# Fitting an antibody to a fimbrial protein

How can one binder satisfy charged side chains, exposed backbone and nonpolar patches that lie close together? This site on a fimbrial protein from Enterobacteriaceae poses that problem across its loops and strands, and the binder is an antibody Fv. Every structure and binding outcome here is a prediction, with no experimental measurement behind it.

Target sequence: MAREKSFIINLQDCGTDVSTVDVTFSGTPDGVQSEMLSIESGMDAASGLAIAILDDAKILIPLNQASKDYSLHSGKVPLTFYAQLRPVNSDVQSGKVNASATFVLHYD

Starting design: VH: QVQLVQSGAEVKKPGASVKVSCKASGYNFLSYITQWVRQAPGQGLEWMGEIYPVIDETEYTENFKDRVTMTRDTSTSTVYMELSSLRSEDTAVYYCARTDIYEPPTYGYDVWGQGTLVTVSS VL: DIQMTQSPSSLSASVGDRVTITCGASENIGNDFNWYQQKPGKAPKLLIYGADYLEDGVPSRFSGSGSGTDFTLTISSLQPEDFATYYCQNTHNNHDTFGQGTKVEIK

Predicted complex (target, then binder):
């Protein structure tokens, strides 16, 4: 994967009184760039990199903060996101890239 | 100050391989995607593929995936493109370029090498 | 792969003319679209990125518009240095594609 990788959160019919949803991605922030997701450290791990989580317009969704609102409708509502590796300092070392985040949906 | 400098022109016979170098200076080349684009005489631009040097990941167009290899040398800030099994229709100018991948990622090729003419003799 | 179709293939114009070049994508690419200028014997030069953003150092007579499948490059008042070949580019699907080019010639 040379560029950002897409992933989709698929929403199903949730009821008649909900019109929007936002997403909060939670995880360990990078020590330098706190809006981005930290990569697990280790002997073989990459360093100087973090993961930016982007919305469907490829705008950064800060870690641990709510995304923009998405409109809901009946049927399937696919929410598209992207993950991109970014340097966070000048001293970048290649290696294993492992990270994890959870997400929480907030319906309105 | 930001520049990409490519290796010199090459003359090859059909069936040979060519390896073109692209040396980056004035920026952290690990943090940018490097593109390869060729242009046959009098023709348009043809994308060949890309490499993201920090993670050593590549993507090649279908037409070239069986004949092209892109590599990097992190100690010299240099990217290489090797094209094998050359034919006369591979005669072209080969360009490397840097891609802007930051917010939002537009993938504009904002810095280009000077080009390398590869001539495959008929 | 996404096909990019430029129109016209060539045009002749005079200094001071307003020039419009169009590019159509075979599917919706949003704003994942750029314009380049290329003069003979030179590498292409980025003019417009993200469909309508002007690259630093590019004169303001150049502008881009469009999204989705239909894109336009406009030169509001053609100058002698603008005689060149122009290329559109798709960057949507990690397999970049260029239009076939539009040659702008002096009349």
């Amino acid at each position: 994967m040379a560029r950002e990788k897409s992933f989709i959160i698929n929403l199903q019919d949730c009821g008649t009184d909900v019109s929007t949803v936002d997403v909060t991605f939670s995880g360990t922030p990078d020590g330098v760039q706190s809006e981005m997701l930290s990569i697990e450290s280790g002997m073989d791990a990459a360093s100087g990199l973090a993961i930016a989580i982007l919305d469907d317009a490829k705008i950064l969704i800060p870690l641990n903060q709510a995304s923009k609102d998405y409109s809901l409708h009946s049927g399937k509502v696919p929410l598209t996101f992207y993950a991109q590796l970014r340097p966070v300092n000048s001293d970048v070392q290649s290696g294993k890239v492992n990270a994890s985040a959870t997400f929480v949906l907030h319906y309105d | 100050q930001v520049q990409l400098v490519q290796s010199g022109a090459e003359v090859k016979k059909p069936g040979a391989s060519v390896k073109v170098s692209c040396k980056a200076s004035g920026y952290n080349f690990l943090s940018y995607i490097t593109q390869w684009v060729r242009q046959a005489p009098g023709q348009g631009l043809e994308w060949m593929g890309e490499i993201y040097p920090v993670i050593d990941e590549t993507e090649y167009t279908e037409n070239f995936k069986d004949r092209v290899t892109m590599t990097r040398d992190t100690s010299t800030s240099t990217v290489y493109m090797e094209l094998s099994s050359l034919r006369s229709e591979d005669t072209a100018v080969y360009y490397c370029a840097r891609t802007d991948i930051y917010e939002p990622p537009t993938y504009g090729y904002d810095v280009w090498g000077q080009g390398t003419l590869v001539t495959v003799s008929s | 792969d996404i096909q990019m179709t430029q129109s016209p293939s060539s045009l002749s114009a005079s200094v001071g003319d307003r020039v419009t070049i169009t590019c159509g994508a075979s599917e919706n690419i949003g704003n994942d679209f750029n314009w380049y200028q290329q003069k003979p014997g030179k590498a292409p030069k980025l003019l417009i990125y993200g469909a309508d953003y002007l690259e630093d150092g590019v004169p303001s007579r150049f502008s881009g518009s469009g999204s989705g499948t239909d894109f336009t490059l406009t030169i509001s008042s053609l100058q002698p240095e603008d005689f060149a070949t122009y290329y559109c580019q798709n960057t949507h699907n990690n397999h970049d594609t260029f239009g076939q080019g539009t040659k702008v010639e002096i009349k």

Numbering is sequential along each chain, with no antibody scheme applied. Each variant is built on and compared with the best design so far, called the reference.

## Heavy Leu30 to Pro

What does proline do at this CDR-H1 position?

Result: The variant is predicted to bind more weakly. Leucine grazes target Val92, whereas proline makes no lasting contact. Heavy Ile33 and Glu50 also lose packing against target Arg3, suggesting that the disturbance spreads.

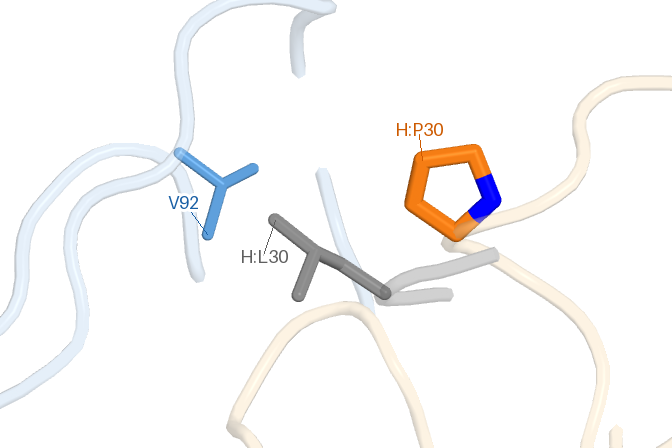
Heavy Leu30 (gray) to Pro (orange), with target Val92 (blue). These views use one predicted model apiece and draw its polar contacts as dashes; the discussion ignores those that don't recur across predictions.

## Heavy Val54 to Leu

How does one extra carbon in CDR-H2 fare?

Result: Predicted binding is far weaker. Valine rests against target Leu49 and Val92, but with leucine the complex cannot be placed reliably. This nonpolar patch may have room only for a compact side chain.

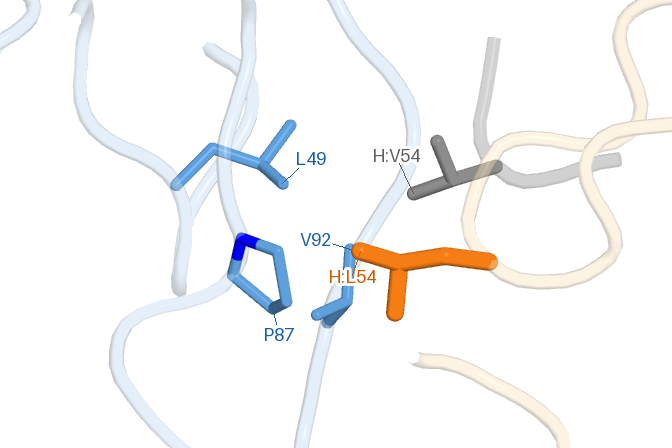
Heavy Val54 to Leu, with target Leu49, Pro87 and Val92.

## Heavy Tyr52 to Phe

What happens when this CDR-H2 ring has no hydroxyl?

Result: Predicted binding is about the same, so tyrosine stays. Phenylalanine keeps the contact with target Ala2 and adds Leu85. The hydroxyl appears dispensable in this design.

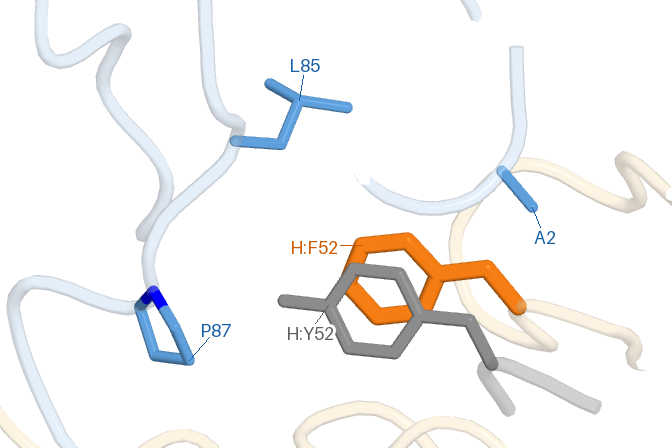
Heavy Tyr52 to Phe, with target Ala2, Leu85 and Pro87.

## Heavy Glu57 to Trp

What if a large ring replaces this CDR-H2 acid?

Result: The design is expected to bind more weakly. Glutamate hydrogen-bonds to the backbone of target Met1, while tryptophan leaves the binding pose uncertain. Either the added bulk or the missing acceptor could be responsible.

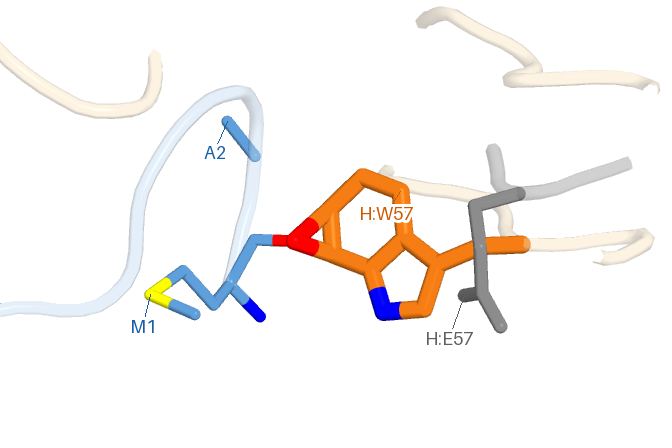
Heavy Glu57 to Trp, with target Met1 and Ala2.

## Light Asp96 to Arg

What follows from reversing this CDR-L3 charge?

Result: The variant is predicted to bind far more weakly. Aspartate forms a salt bridge with target Arg3, and the replacement yields no dependable pose. Repulsion between the two arginines is a likely cause.

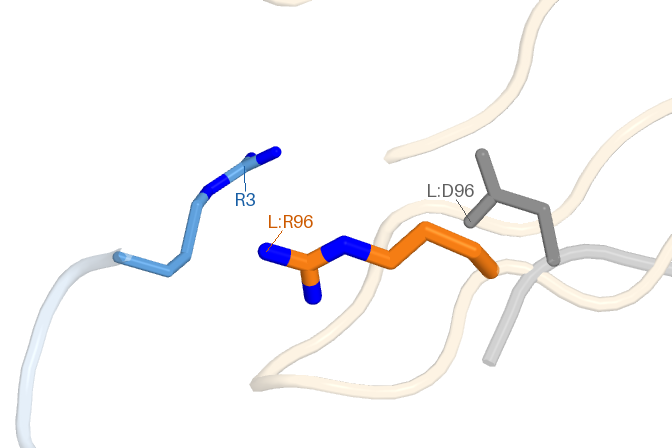
Light Asp96 to Arg, with target Arg3.

## Heavy Glu50 to Met

How does an uncharged side chain of similar length do in CDR-H2?

Result: Predicted binding hardly changes, and glutamate stays. Methionine still lies against target Ala2 and Arg3 but cannot form the salt bridge to Arg3. That bridge may add little once the cost of taking glutamate out of water is paid.

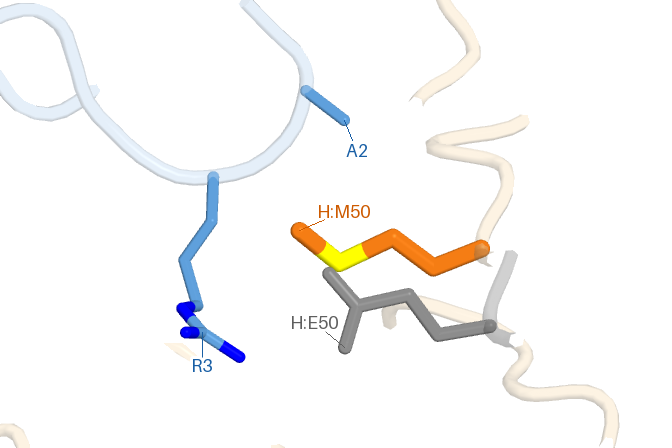
Heavy Glu50 to Met, with target Ala2 and Arg3.

## Light Asn94 to Asp

What comes of turning this CDR-L3 amide into an acid?

Result: The variant is predicted to bind more tightly and becomes the reference. The side chain shifts from target Arg3 to Met1, and heavy Glu59 takes over from Glu57 in bonding to the Met1 backbone. Negative charge may suit the neighborhood of Arg3, although no new salt bridge appears.

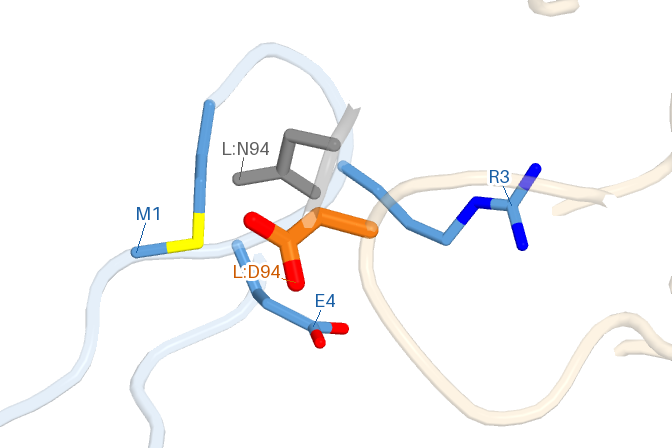
Light Asn94 to Asp, with target Met1, Arg3 and Glu4.

## Heavy Leu30 to Gly and heavy Tyr102 to Thr

What do smaller residues in CDR-H1 and CDR-H3 bring?

Result: Together they weaken predicted binding. Glycine gives up leucine's faint contacts with target Val92 and Ser94, while threonine, like tyrosine, meets target Pro87. Heavy Asn28 loses its hydrogen bond to the Val92 backbone. Neither replacement can be singled out.

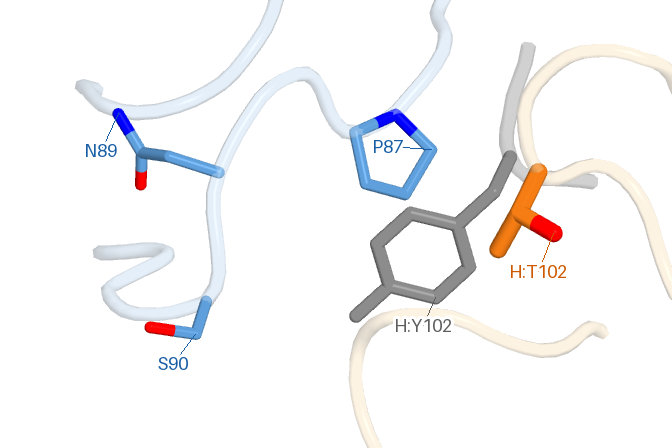
Heavy Tyr102 to Thr, with target Pro87, Asn89 and Ser90.

## Heavy Glu50 to Arg and heavy Tyr107 to Asn

How does a positive charge in CDR-H2 combine with an amide in CDR-H3?

Result: This design is predicted to bind far more weakly, and its pose is unresolved. In the reference, both residues touch target Arg3, and the tyrosine hydrogen-bonds to target Gln84. Since methionine is tolerated at heavy position 50, repulsion, crowding or the missing ring seems a likelier cause than the lost salt bridge.

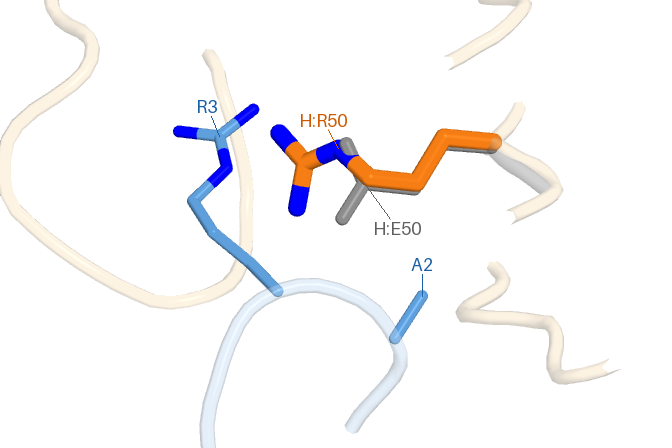
Heavy Glu50 to Arg, overlaid on the earlier design's pose, with target Ala2 and Arg3.

## Heavy Ile101 to Leu

What does moving a methyl branch in CDR-H3 do?

Result: Tighter binding is predicted, and leucine is carried forward. Isoleucine presses on target Gln84 and Pro87, whereas leucine brushes Arg3 and the stretch from Gln84 to Pro87. Heavy Tyr102 gains a hydrogen bond to the backbone of target Asn89, so the benefit may lie in how the loop settles.

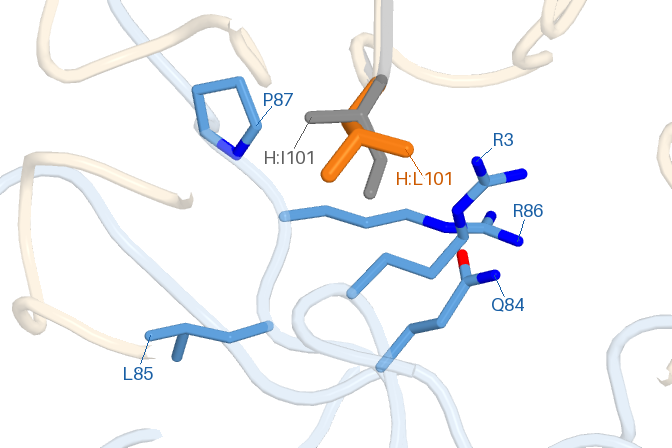
Heavy Ile101 to Leu, with target Arg3 and Gln84 through Pro87.

## Heavy Tyr52 to Val

How does a small branched side chain compare with this CDR-H2 ring?

Result: The variant is expected to bind far more weakly. Tyrosine now touches target Ala2 and Leu85 and hydrogen-bonds to the Leu85 backbone, while valine reaches only Ala2. Given the earlier tolerance of phenylalanine, the ring's reach probably matters more than the hydroxyl.

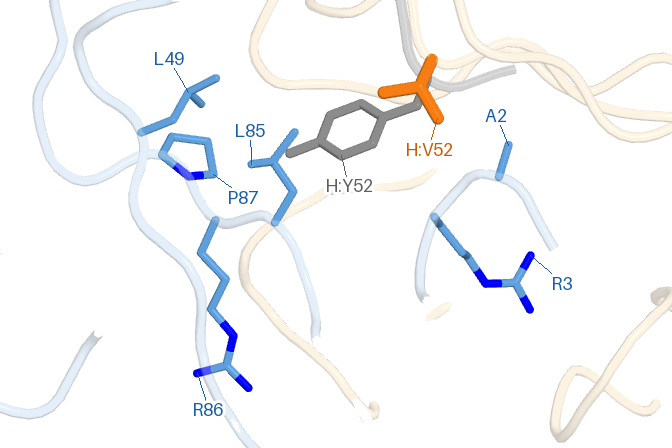
Heavy Tyr52 to Val, with target residues including Ala2, Arg3 and Leu85.

## Light Asp96 to Asn

What if this CDR-L3 residue keeps its shape but becomes neutral?

Result: Predicted binding falls sharply. The salt bridge to target Arg3 becomes an ordinary hydrogen bond. Taken with the arginine variant, this points to a need for negative charge here.

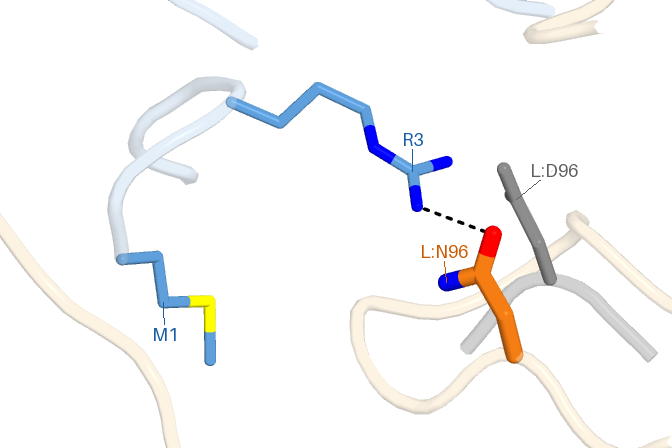
Light Asp96 to Asn, with target Met1 and Arg3.

## Light Gly30 to Tyr and light His92 to Phe

How do these aromatic replacements in CDR-L1 and CDR-L3 fare?

Result: The design is predicted to bind more tightly, and both join the reference. Tyrosine reaches target Ala57, where glycine has no stable contact. Phenylalanine keeps histidine's backbone hydrogen bond to target Lys58 and adds packing against Ala57 and Lys58. Covering this loop's nonpolar surface plausibly helps, though each replacement's share is unknown.

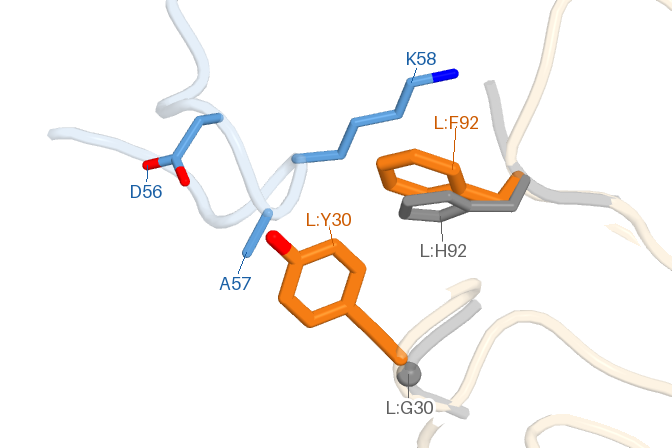
Light Gly30 to Tyr and His92 to Phe, with target Asp56, Ala57 and Lys58.

## Heavy Tyr52 to Val, on the new reference

What does this replacement do alongside the altered light chain?

Result: Binding is again predicted to be weaker, though by less. Valine touches target Ala2 and Arg3 but lacks tyrosine's packing and hydrogen bond at Leu85. Contacts gained elsewhere apparently do not make up the difference.

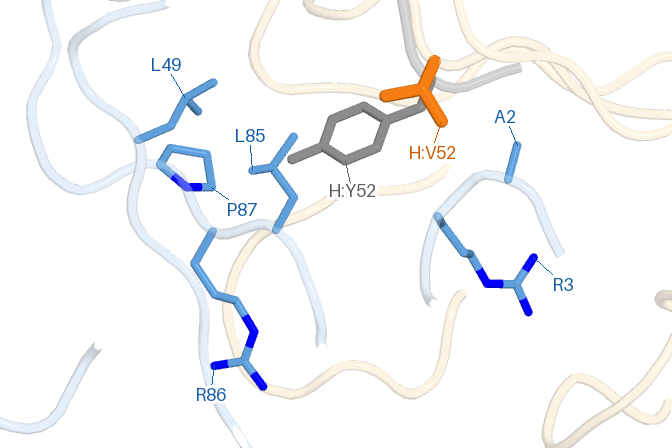
Heavy Tyr52 to Val, with target residues including Ala2, Arg3 and Leu85.

## Light Glu55 to Gln

What is the effect of neutralizing this CDR-L2 acid?

Result: Predicted binding is essentially unchanged, and the reference stands. Neither side chain keeps contact with the target, which probably explains the indifference to charge.

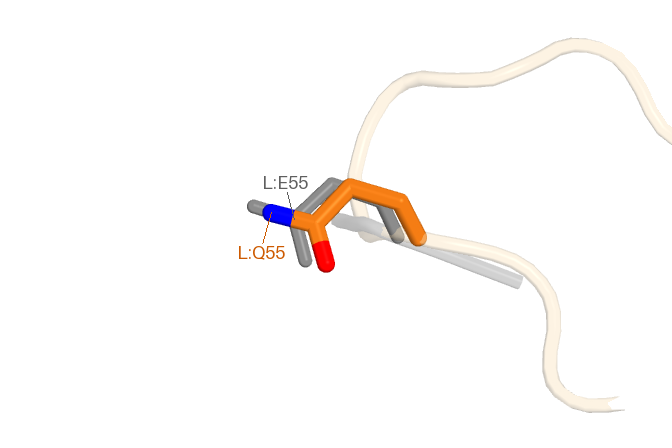
Light Glu55 to Gln, with no target residue near enough to draw.

## Heavy Ser31 to Leu and light Asp94 to Asn

What happens when a CDR-H1 residue grows and CDR-L3 regains its original amide?

Result: The variant is predicted to bind far more weakly. Leucine keeps serine's contacts with target Pro87 and Val92 and adds Ser90, while asparagine meets target Met1 more fully than aspartate does. However, heavy Asn28 and Val54 lose hydrogen bonds to target Val92 and Ser94, respectively. Undoing the earlier gain at light position 94 probably contributes, but leucine's part cannot be separated.

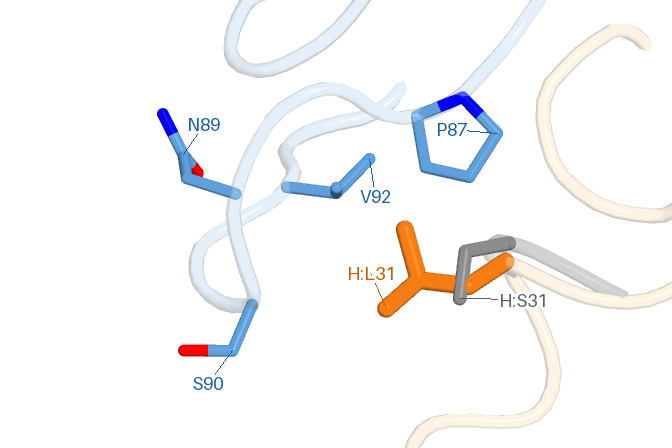
Heavy Ser31 to Leu, with target Pro87, Asn89, Ser90 and Val92.

## Heavy Leu101 to Glu

How does an acid do at this CDR-H3 position?

Result: Much weaker binding is predicted. Glutamate only skims target Met1 and Pro87, giving up most of leucine's broad, faint contact. Despite the target arginines nearby, the position seems to prefer a nonpolar side chain.

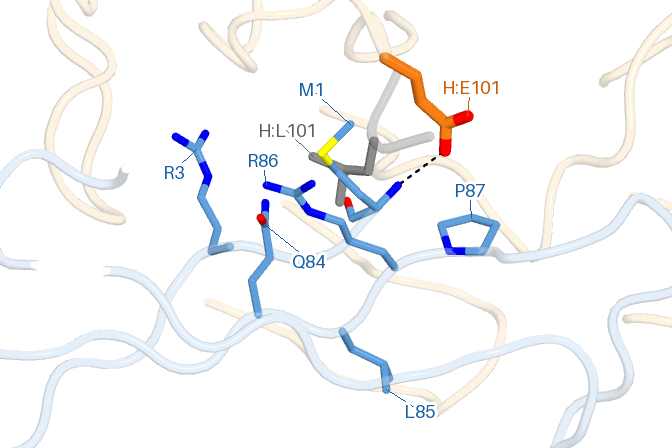
Heavy Leu101 to Glu, with target Met1, Arg3 and Gln84 through Pro87.

## Heavy Pro53 to Leu

What does a more flexible residue do here in CDR-H2?

Result: Predicted binding stays about level, and proline is retained. Both residues merely graze target Ser94, and contacts gained and lost elsewhere may offset each other.

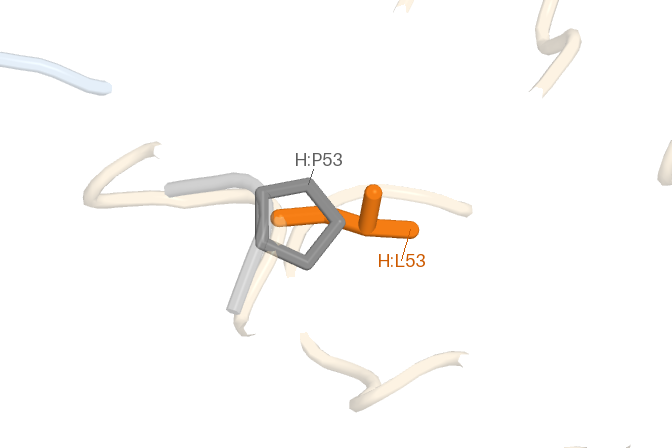
Heavy Pro53 to Leu, with no target residue near enough to draw.

## What this target wants from a binder

The best design combines heavy Ile101 to Leu with light Gly30 to Tyr, His92 to Phe and Asn94 to Asp. It is predicted to bind far more tightly than the starting design, with a confidently modelled interface.

Final design: VH: QVQLVQSGAEVKKPGASVKVSCKASGYNFLSYITQWVRQAPGQGLEWMGEIYPVIDETEYTENFKDRVTMTRDTSTSTVYMELSSLRSEDTAVYYCARTDLYEPPTYGYDVWGQGTLVTVSS VL: DIQMTQSPSSLSASVGDRVTITCGASENIYNDFNWYQQKPGKAPKLLIYGADYLEDGVPSRFSGSGSGTDFTLTISSLQPEDFATYYCQNTFNDHDTFGQGTKVEIK

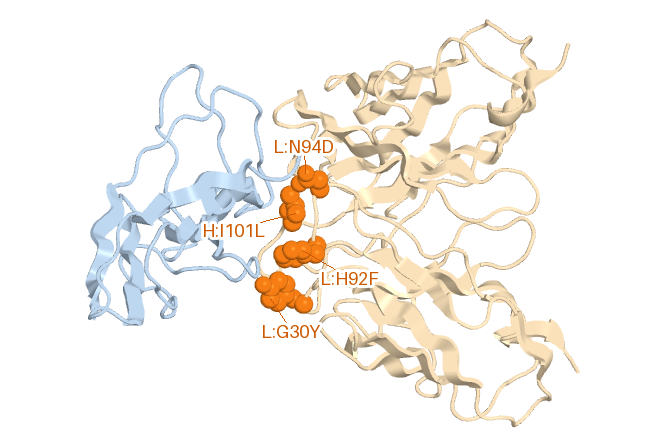
The final complex, with the target pale blue, the binder pale orange and the changed side chains as orange spheres.

Around target Arg3, the predictions favor well-placed negative charge: aspartate at light position 96 for the salt bridge, and another at light position 94. Heavy Glu50 also pairs with Arg3, yet methionine does about as well there, so salt bridges to the same residue need not be equally valuable.

On the nonpolar surface, they favor an aromatic ring at heavy position 52 spanning target Ala2 and Leu85, compact valine at heavy 54 against target Leu49 and Val92, and leucine at heavy 101. Light Tyr30 and Phe92, tested only together, cover target Ala57 and Lys58. Heavy Asn28, Glu59 and Tyr102 add hydrogen bonds to exposed target backbone.

The predictions argue against positive charge facing target Arg3, a neutral residue at light 96, a small one at heavy 52 and an acid at heavy 101. They also disfavor proline at heavy 30, leucine at heavy 54 and tryptophan at heavy 57.